# Matching a nanobody to the surface of KaiB

How does a binder cover greasy side chains without stranding the charged ones beside them? That is the problem at this site on KaiB, a bacterial circadian clock protein, where helical leucines sit close to acidic residues and border on strands and loops.

The target sequence: MRVTMASPRAAGAEIWELRLYVADRSPNCLLALANLEDACEKYLAGRYQLEVVDLQKDPRRAADDQILAVPTLVRRLPEPVRKVVGDLSDTDRLLAGLQLRRIDGAT

The starting nanobody: DVQLQASGGGSVQAGGSLRLSCVASQNISDLSSMGWYRQVPGSQRERVALIFDDDELLAGSVEGRFTISRDNAKNSIYLQMNNLKPEDSAVYYCRAFYSFPYWGQGTQVTVSS

This is the structural model for those sequences.
């Protein structure tokens, strides 16, 4: 694919790469995953890929993004890399951590 | 690519029960999550229930009334809806998530008072 063209690097043209690291079946980790999936569809529909990394199943993956706590969301793209720790229940904090603007009243 | 077929909707009186089914075209054990969302015309889809392997998360408005379950052998998930209320009326969508969501066609649930 020659997508390059071009162009200015408009944020809406890029696919966001997100990872959510979880380590246990705690309500916080399940809620973080659900909140993240909902936010991605509301604010990034068609423009993201999300990988869920279960550190109970594959603990060596914590080194990939230097994960010290769970749950932790990592935005790998667009750069710069961002991390948001916690259950992601505070939508304003999640949007700020991802550098997204809340869409009010959508049309 | 995952294709999903939801069924089991219908009309019921308040207090009644319905059971929704969703069959996936591929092995569901490889998915990150599956679950049910619902949508009323003019609103965005809202989460009802998700299942992550053997763990479940239910929306507060349906906790105690709805149960989600999975049958890997049939590549299916189910939503048992008890004590239905008029506000549960919506189109219910099955969703599977791998790197991004895959949506089934909806099945209508209508609860009359």

Residues are numbered sequentially along each chain, without antibody conventions. Every structure here comes from a model, and every effect on binding is a prediction rather than a measurement. Each step makes substitutions in the parent sequence, the best design so far, and is compared with it.

## CDR3 and the CDR2 loop

What happens when F97S removes a CDR3 ring that lies against the target's Glu37, Tyr48 and Leu50? The substitution is predicted to be beneficial and enters the parent sequence. Ser97 only grazes the target, but the nanobody resettles, bringing its Ser32 against the target's Val52 and its Leu50 against the target's Leu30 and Leu33. Some other contacts lapse, yet the ring may have been obstructing a better fit.

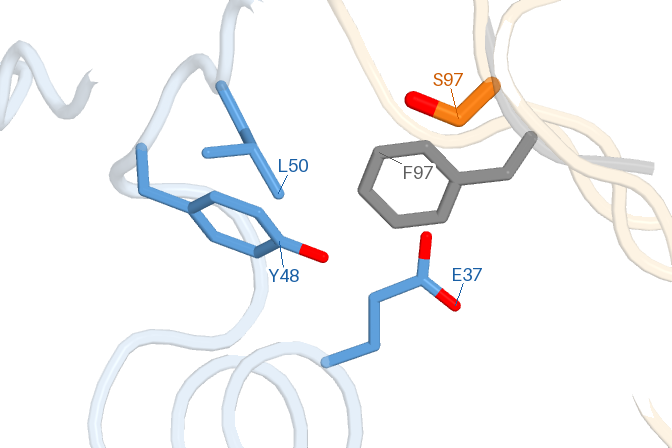
F97S beside the target's Glu37, Tyr48 and Leu50, with the old side chain gray, the new one orange and target residues blue. These views use one predicted model apiece and draw its polar contacts as dashes; a bond that most other predictions lack is treated as absent in the text.

The binder's Asp54, in CDR2, forms a salt bridge with the target's Arg25, so how does D54Q fare? It is predicted to be neutral and is not kept. Gln54 finds no lasting partner, suggesting that the bridge contributes little.

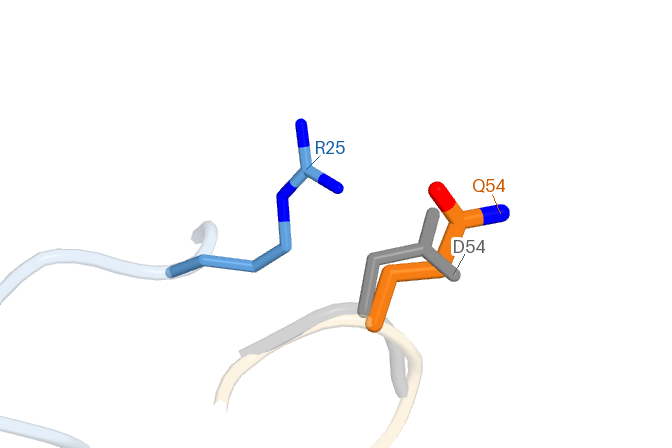
D54Q near the target's Arg25.

What if D54Q comes with F100W, enlarging a CDR3 ring that rests on the target's Gln49? The pair ranks higher, and both are carried forward. Gln54 just brushes Arg25, while Trp100 spreads across the target's Arg9, Ile15, Tyr48 and Gln49. Since D54Q alone makes no difference, the broader ring probably supplies the gain.

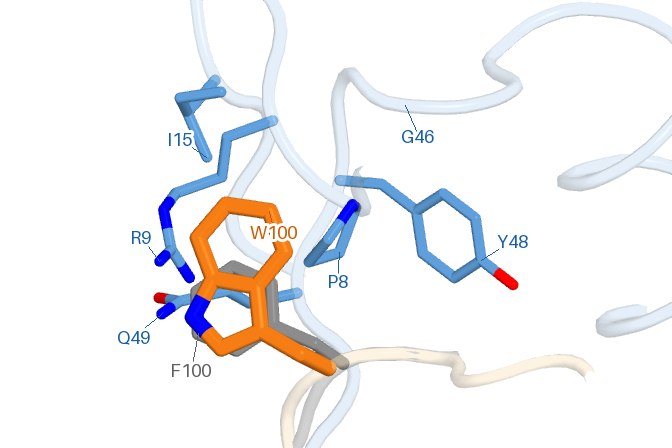
F100W among the target's Arg9, Ile15, Tyr48 and Gln49.

How about W100R at that same patch, together with S99G, where the binder's serine makes a backbone hydrogen bond to the target's Leu50? This variant scores below the parent sequence. Gly99 keeps the bond, which needs no side chain, but Arg100 only skims Tyr48 and Gln49. Lost aromatic packing is the likely cost.

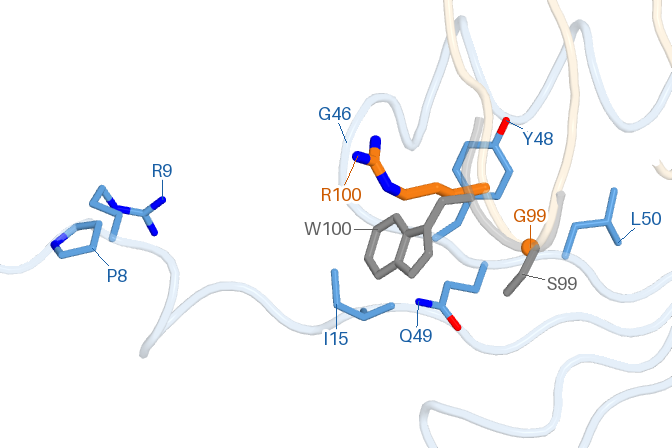
W100R and S99G near the target's Tyr48, Gln49 and Leu50.

## Around the target's leucines and Tyr48

In CDR2, Phe52 touches the target's Leu33 and Val52, and Asp55 leans on its Arg25. What do F52L and D55V do together? They are predicted to be severely damaging. Both new side chains settle on Arg25 and Leu30, leaving the ring's former partners behind. That may explain the drop, though neither substitution is tested alone.

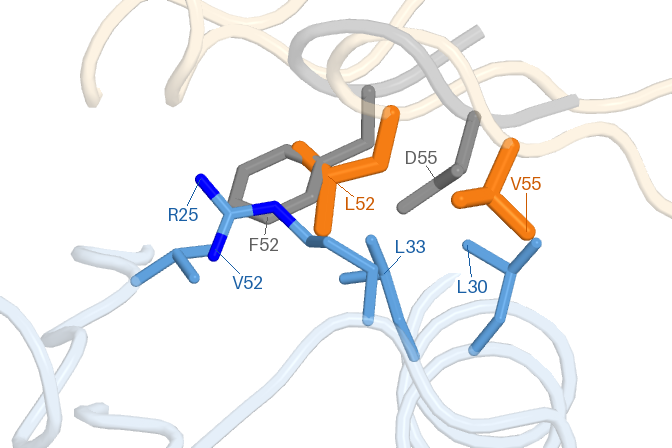
F52L and D55V with the target's Arg25, Leu30, Leu33 and Val52.

What does W100R do by itself, replacing the ring that spans the target's Arg9, Ile15, Tyr48 and Gln49? It ranks far lower. Arg100 makes only glancing contact with the target's Met5 and Tyr48. In this pose arginine seems a poor replacement for a flat ring, and Gly99 may have softened the earlier loss.

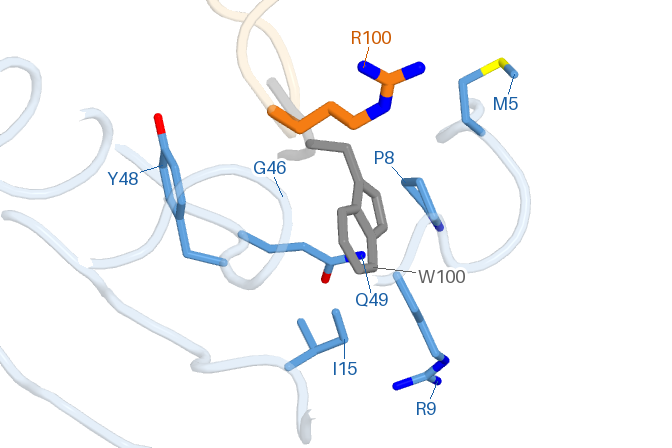
W100R near the target's Met5, Arg9, Ile15 and Tyr48.

The binder's Leu50 sits on the target's Leu33 and Ala34, next to where Phe52 meets Leu33 and Val52. How do L50I and F52P fare? The pair is predicted to be strongly deleterious, and no reliable binding arrangement emerges. Proline may distort CDR2, but the two effects cannot be separated.

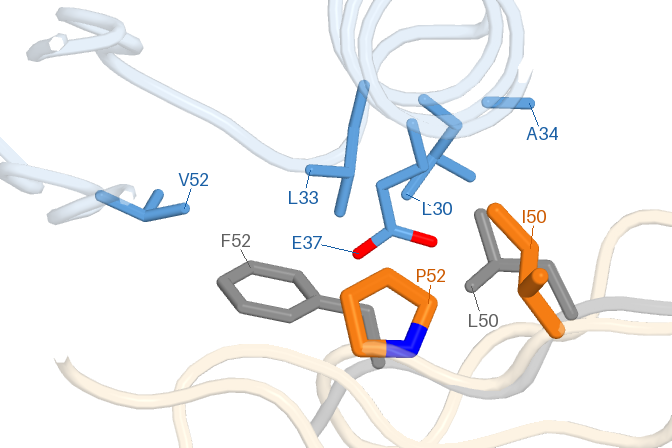
L50I and F52P shown with the target's Leu33, Ala34 and Val52.

What if F52R puts a charge where the ring touches the target's Leu33 and Val52? It is predicted to be tolerated, without displacing the parent sequence. Arg52 still meets Val52, plausibly through its hydrocarbon stem, but its charge lies near the target's similarly charged Lys57.

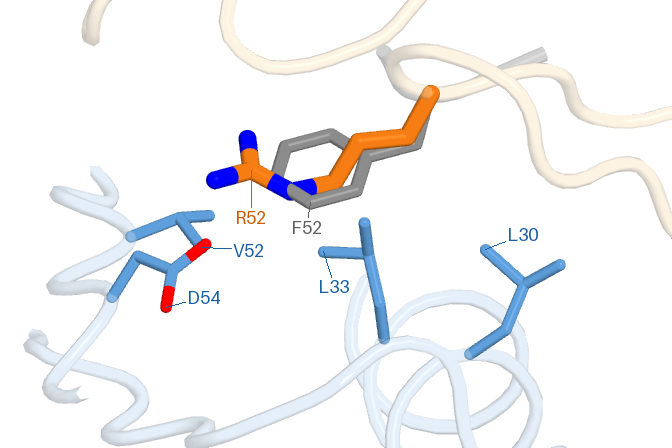
F52R beside the target's Leu33, Val52 and Asp54.

Pro101 in CDR3 rests on the target's Tyr48, so what follows from P101D? The variant is expected to be a much weaker binder. Asp101 hardly reaches Tyr48, and the pose moves, breaking hydrogen bonds from the binder's Ser33 and Tyr37 to the target's Glu37 and Asp38, although others form. A flexible, acidic residue probably suits this acidic neighborhood less than proline does.

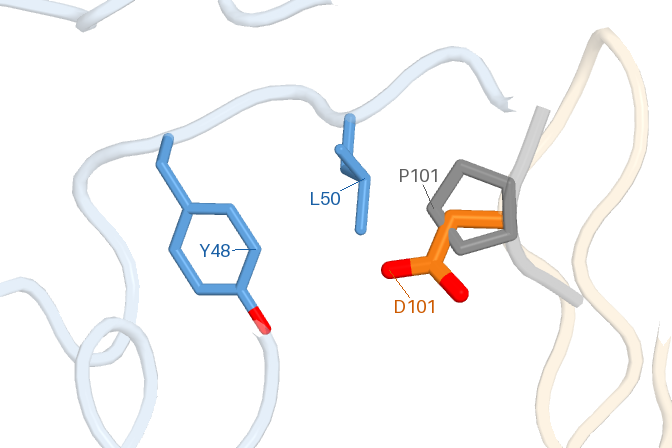
P101D near the target's Tyr48 and Leu50, with the old binder overlaid on the new pose.

What about P101W at that Tyr48 contact, plus S33H, where the CDR1 serine hydrogen-bonds to the target's Glu37? This step scores far below the parent sequence and yields no trustworthy pose. Either larger side chain could crowd the interface, but there are no dependable contacts to confirm it.

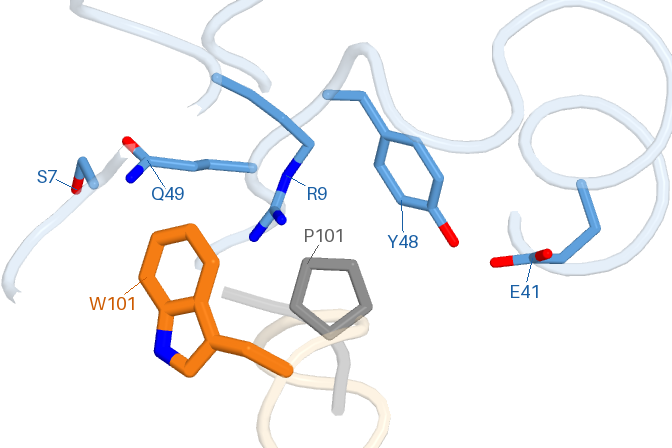
P101W shown with the target's Glu41, Tyr48 and Gln49.

How does L50F, enlarging the binder's leucine on the target's Leu33 and Ala34, compare? It ranks lower. Phe50 keeps both partners and adds Leu30, so the contacts do not explain the loss. Touching more residues need not mean fitting better.

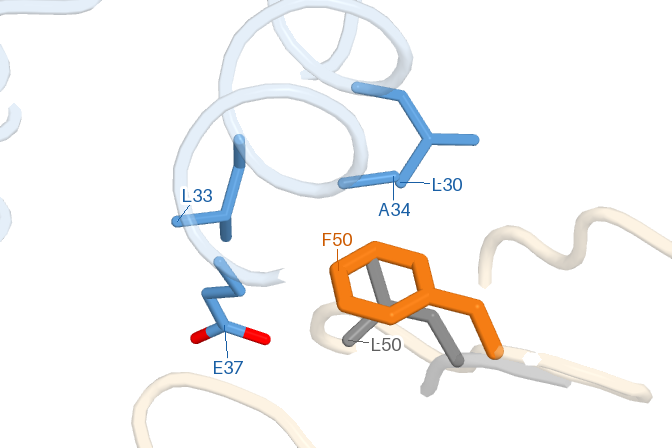
L50F against the target's Leu30, Leu33 and Ala34.

What does W100K do where tryptophan covers the target's Arg9, Ile15, Tyr48 and Gln49? It is predicted to be highly deleterious. The pose shifts, and Lys100 merely brushes the target's Gln49 and Leu50. Like the lone arginine, it apparently gives up the ring's packing with too little in return.

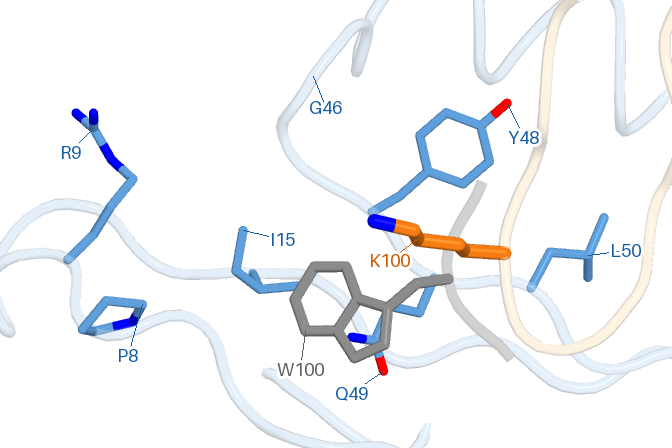
W100K near the target's Tyr48, Gln49 and Leu50.

The binder's Leu57, in CDR2, touches the target's Leu30, so what comes of shortening it with L57V? The substitution is predicted to be neutral and is set aside. Val57 meets Leu30 and Ala34 in a shifted pose, suggesting that either aliphatic side chain serves.

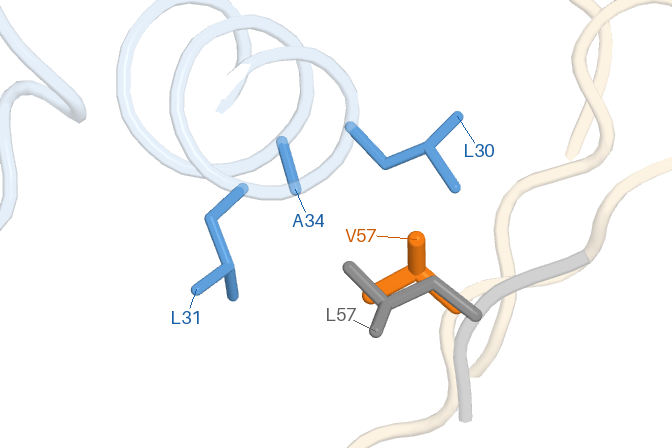
L57V with the target's Leu30, Leu31 and Ala34.

## The acidic helix and the Arg25 loop

The binder's Arg95 pairs with the target's Glu37 and Glu41 and hydrogen-bonds to its Tyr48. What happens when R95K joins F52N, at the Leu33 and Val52 contact, and S99Q, at the backbone bond to the target's Leu50? The trio ranks lower. The pose moves, Lys95 retains only Glu37, Asn52 turns to Leu30, and Gln99 keeps the backbone bond. The thinner charge network or the missing ring could be responsible.

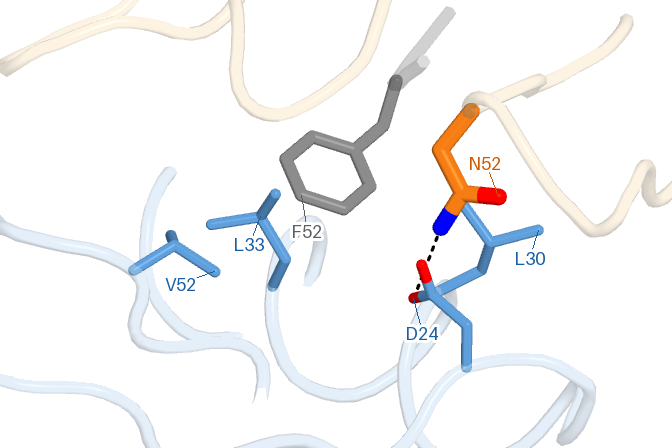
F52N among the target's Asp24, Leu30, Leu33 and Val52.

What of D55M, S97T and S99N, whose old side chains or backbone meet the target's Arg25, Glu37 and Leu50 respectively? Together they are predicted to be neutral and are not adopted. Met55 extends to Ser26 and Leu30, Thr97 hydrogen-bonds to Glu37, and Asn99 preserves the backbone bond. Trp100 loses the target's Arg9, perhaps offsetting those additions.

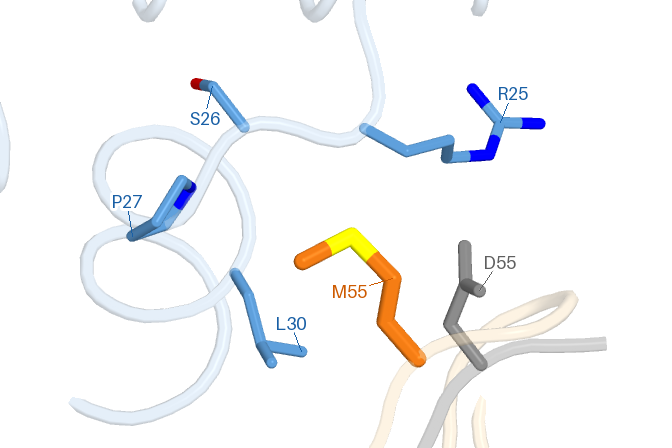
D55M along the target's Arg25, Ser26, Pro27 and Leu30.

What happens when F52R, S99G and W100R are combined, altering the contacts with the target's Leu33 and Val52, its Leu50 backbone, and its Tyr48 patch? The combination is predicted to be advantageous and becomes the parent sequence. In a shifted pose, Arg52 forms salt bridges with the target's Asp24 and Asp54 and lies on Leu30. The binder's Arg47 and Asp55 gain hydrogen bonds to Asn35 and the Arg25 backbone, while Gly99 and Arg100 scarcely touch KaiB.

F52R alone is neutral and the other two together are deleterious, so the benefit depends on combining them. Loosening CDR3 may free the nanobody to move until Arg52 reaches the acidic pair.

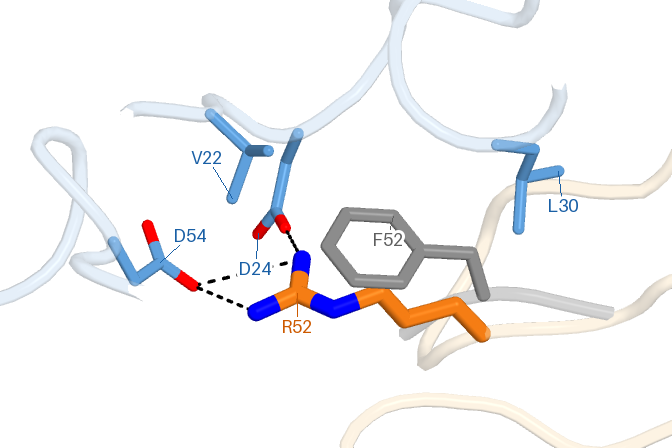
F52R with the target's Asp24, Leu30 and Asp54, with the old binder overlaid on the new pose.

The binder's Ser97 now touches the target's Leu33 and hydrogen-bonds to Glu37, so how does S97R fare? It ranks far lower. Arg97 does form a salt bridge with Glu37, but the binder's Arg47 loses Asn35, Arg95 loses Asp38, and Pro101 leaves Glu37. As with phenylalanine, bulk here seems to disturb the surrounding fit.

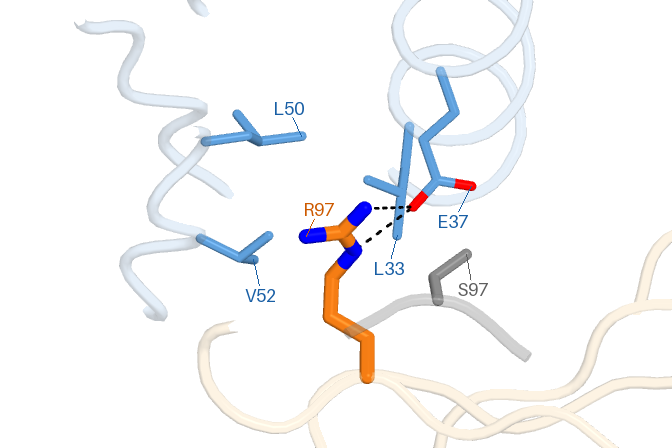
S97R near the target's Leu33, Glu37 and Leu50.

What do S32Y and R52Y do, replacing a CDR1 serine on the target's Val52 and the arginine that bridges its Asp24 and Asp54? They are predicted to be severely damaging. Tyr32 has no stable contact, and Tyr52 takes up the old ring site on Leu33 and Val52 as the pose shifts. Losing the salt bridges is a plausible cause, though Tyr32 may share the blame.

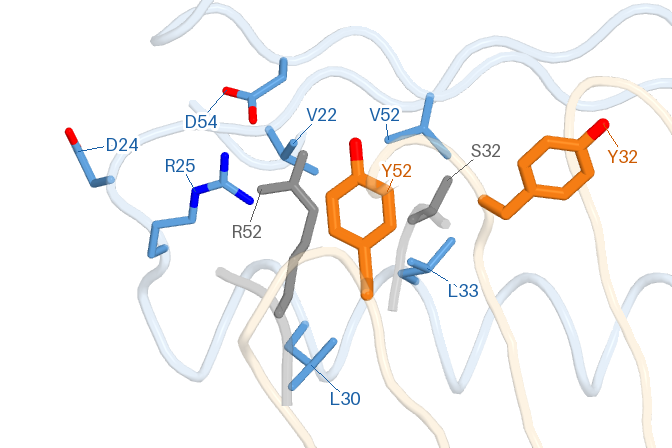
R52Y and S32Y with the target's Asp24, Leu33, Val52 and Asp54.

## What KaiB asks of a binder

The best design carries F52R, D54Q, F97S, S99G and F100R. It ranks far above the starting nanobody and has a confidently predicted interface.

Its sequence: DVQLQASGGGSVQAGGSLRLSCVASQNISDLSSMGWYRQVPGSQRERVALIRDQDELLAGSVEGRFTISRDNAKNSIYLQMNNLKPEDSAVYYCRASYGRPYWGQGTQVTVSS

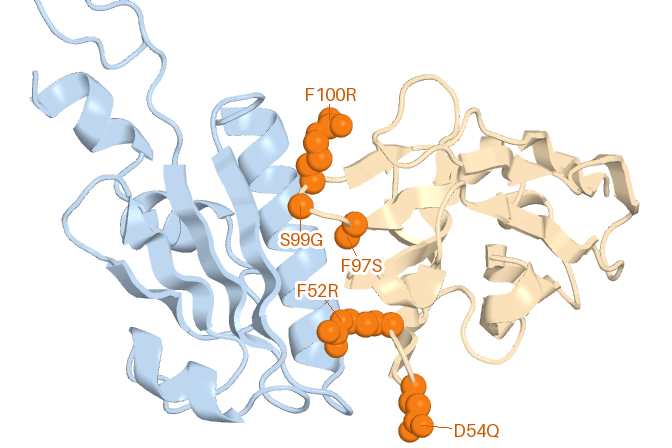
The final complex, with the target pale blue, the binder pale orange and side chains that differ from the start as orange spheres.

The predictions favor positive charges aimed at the target's acids: the binder's Arg52 at Asp24 and Asp54, Arg47 at Asp38, and Arg95 at Glu37 and Asp38. Between them, the binder's aliphatic Leu50 and Leu57 cover the target's Leu30, and its Asp55 holds the backbone of Arg25 and Ser26. Binder position 97 does best with a small polar side chain beside Glu37, and position 101 with proline.

Position 100 depends on the pose. Tryptophan is favored while CDR3 lies across the target's Tyr48 patch, whereas arginine appears in an improved design only alongside Arg52 and Gly99. The predictions argue against bulk at binder position 97, phenylalanine at 50, aspartate at 101, and exchanging the ring at 100 for a positive charge with no other change.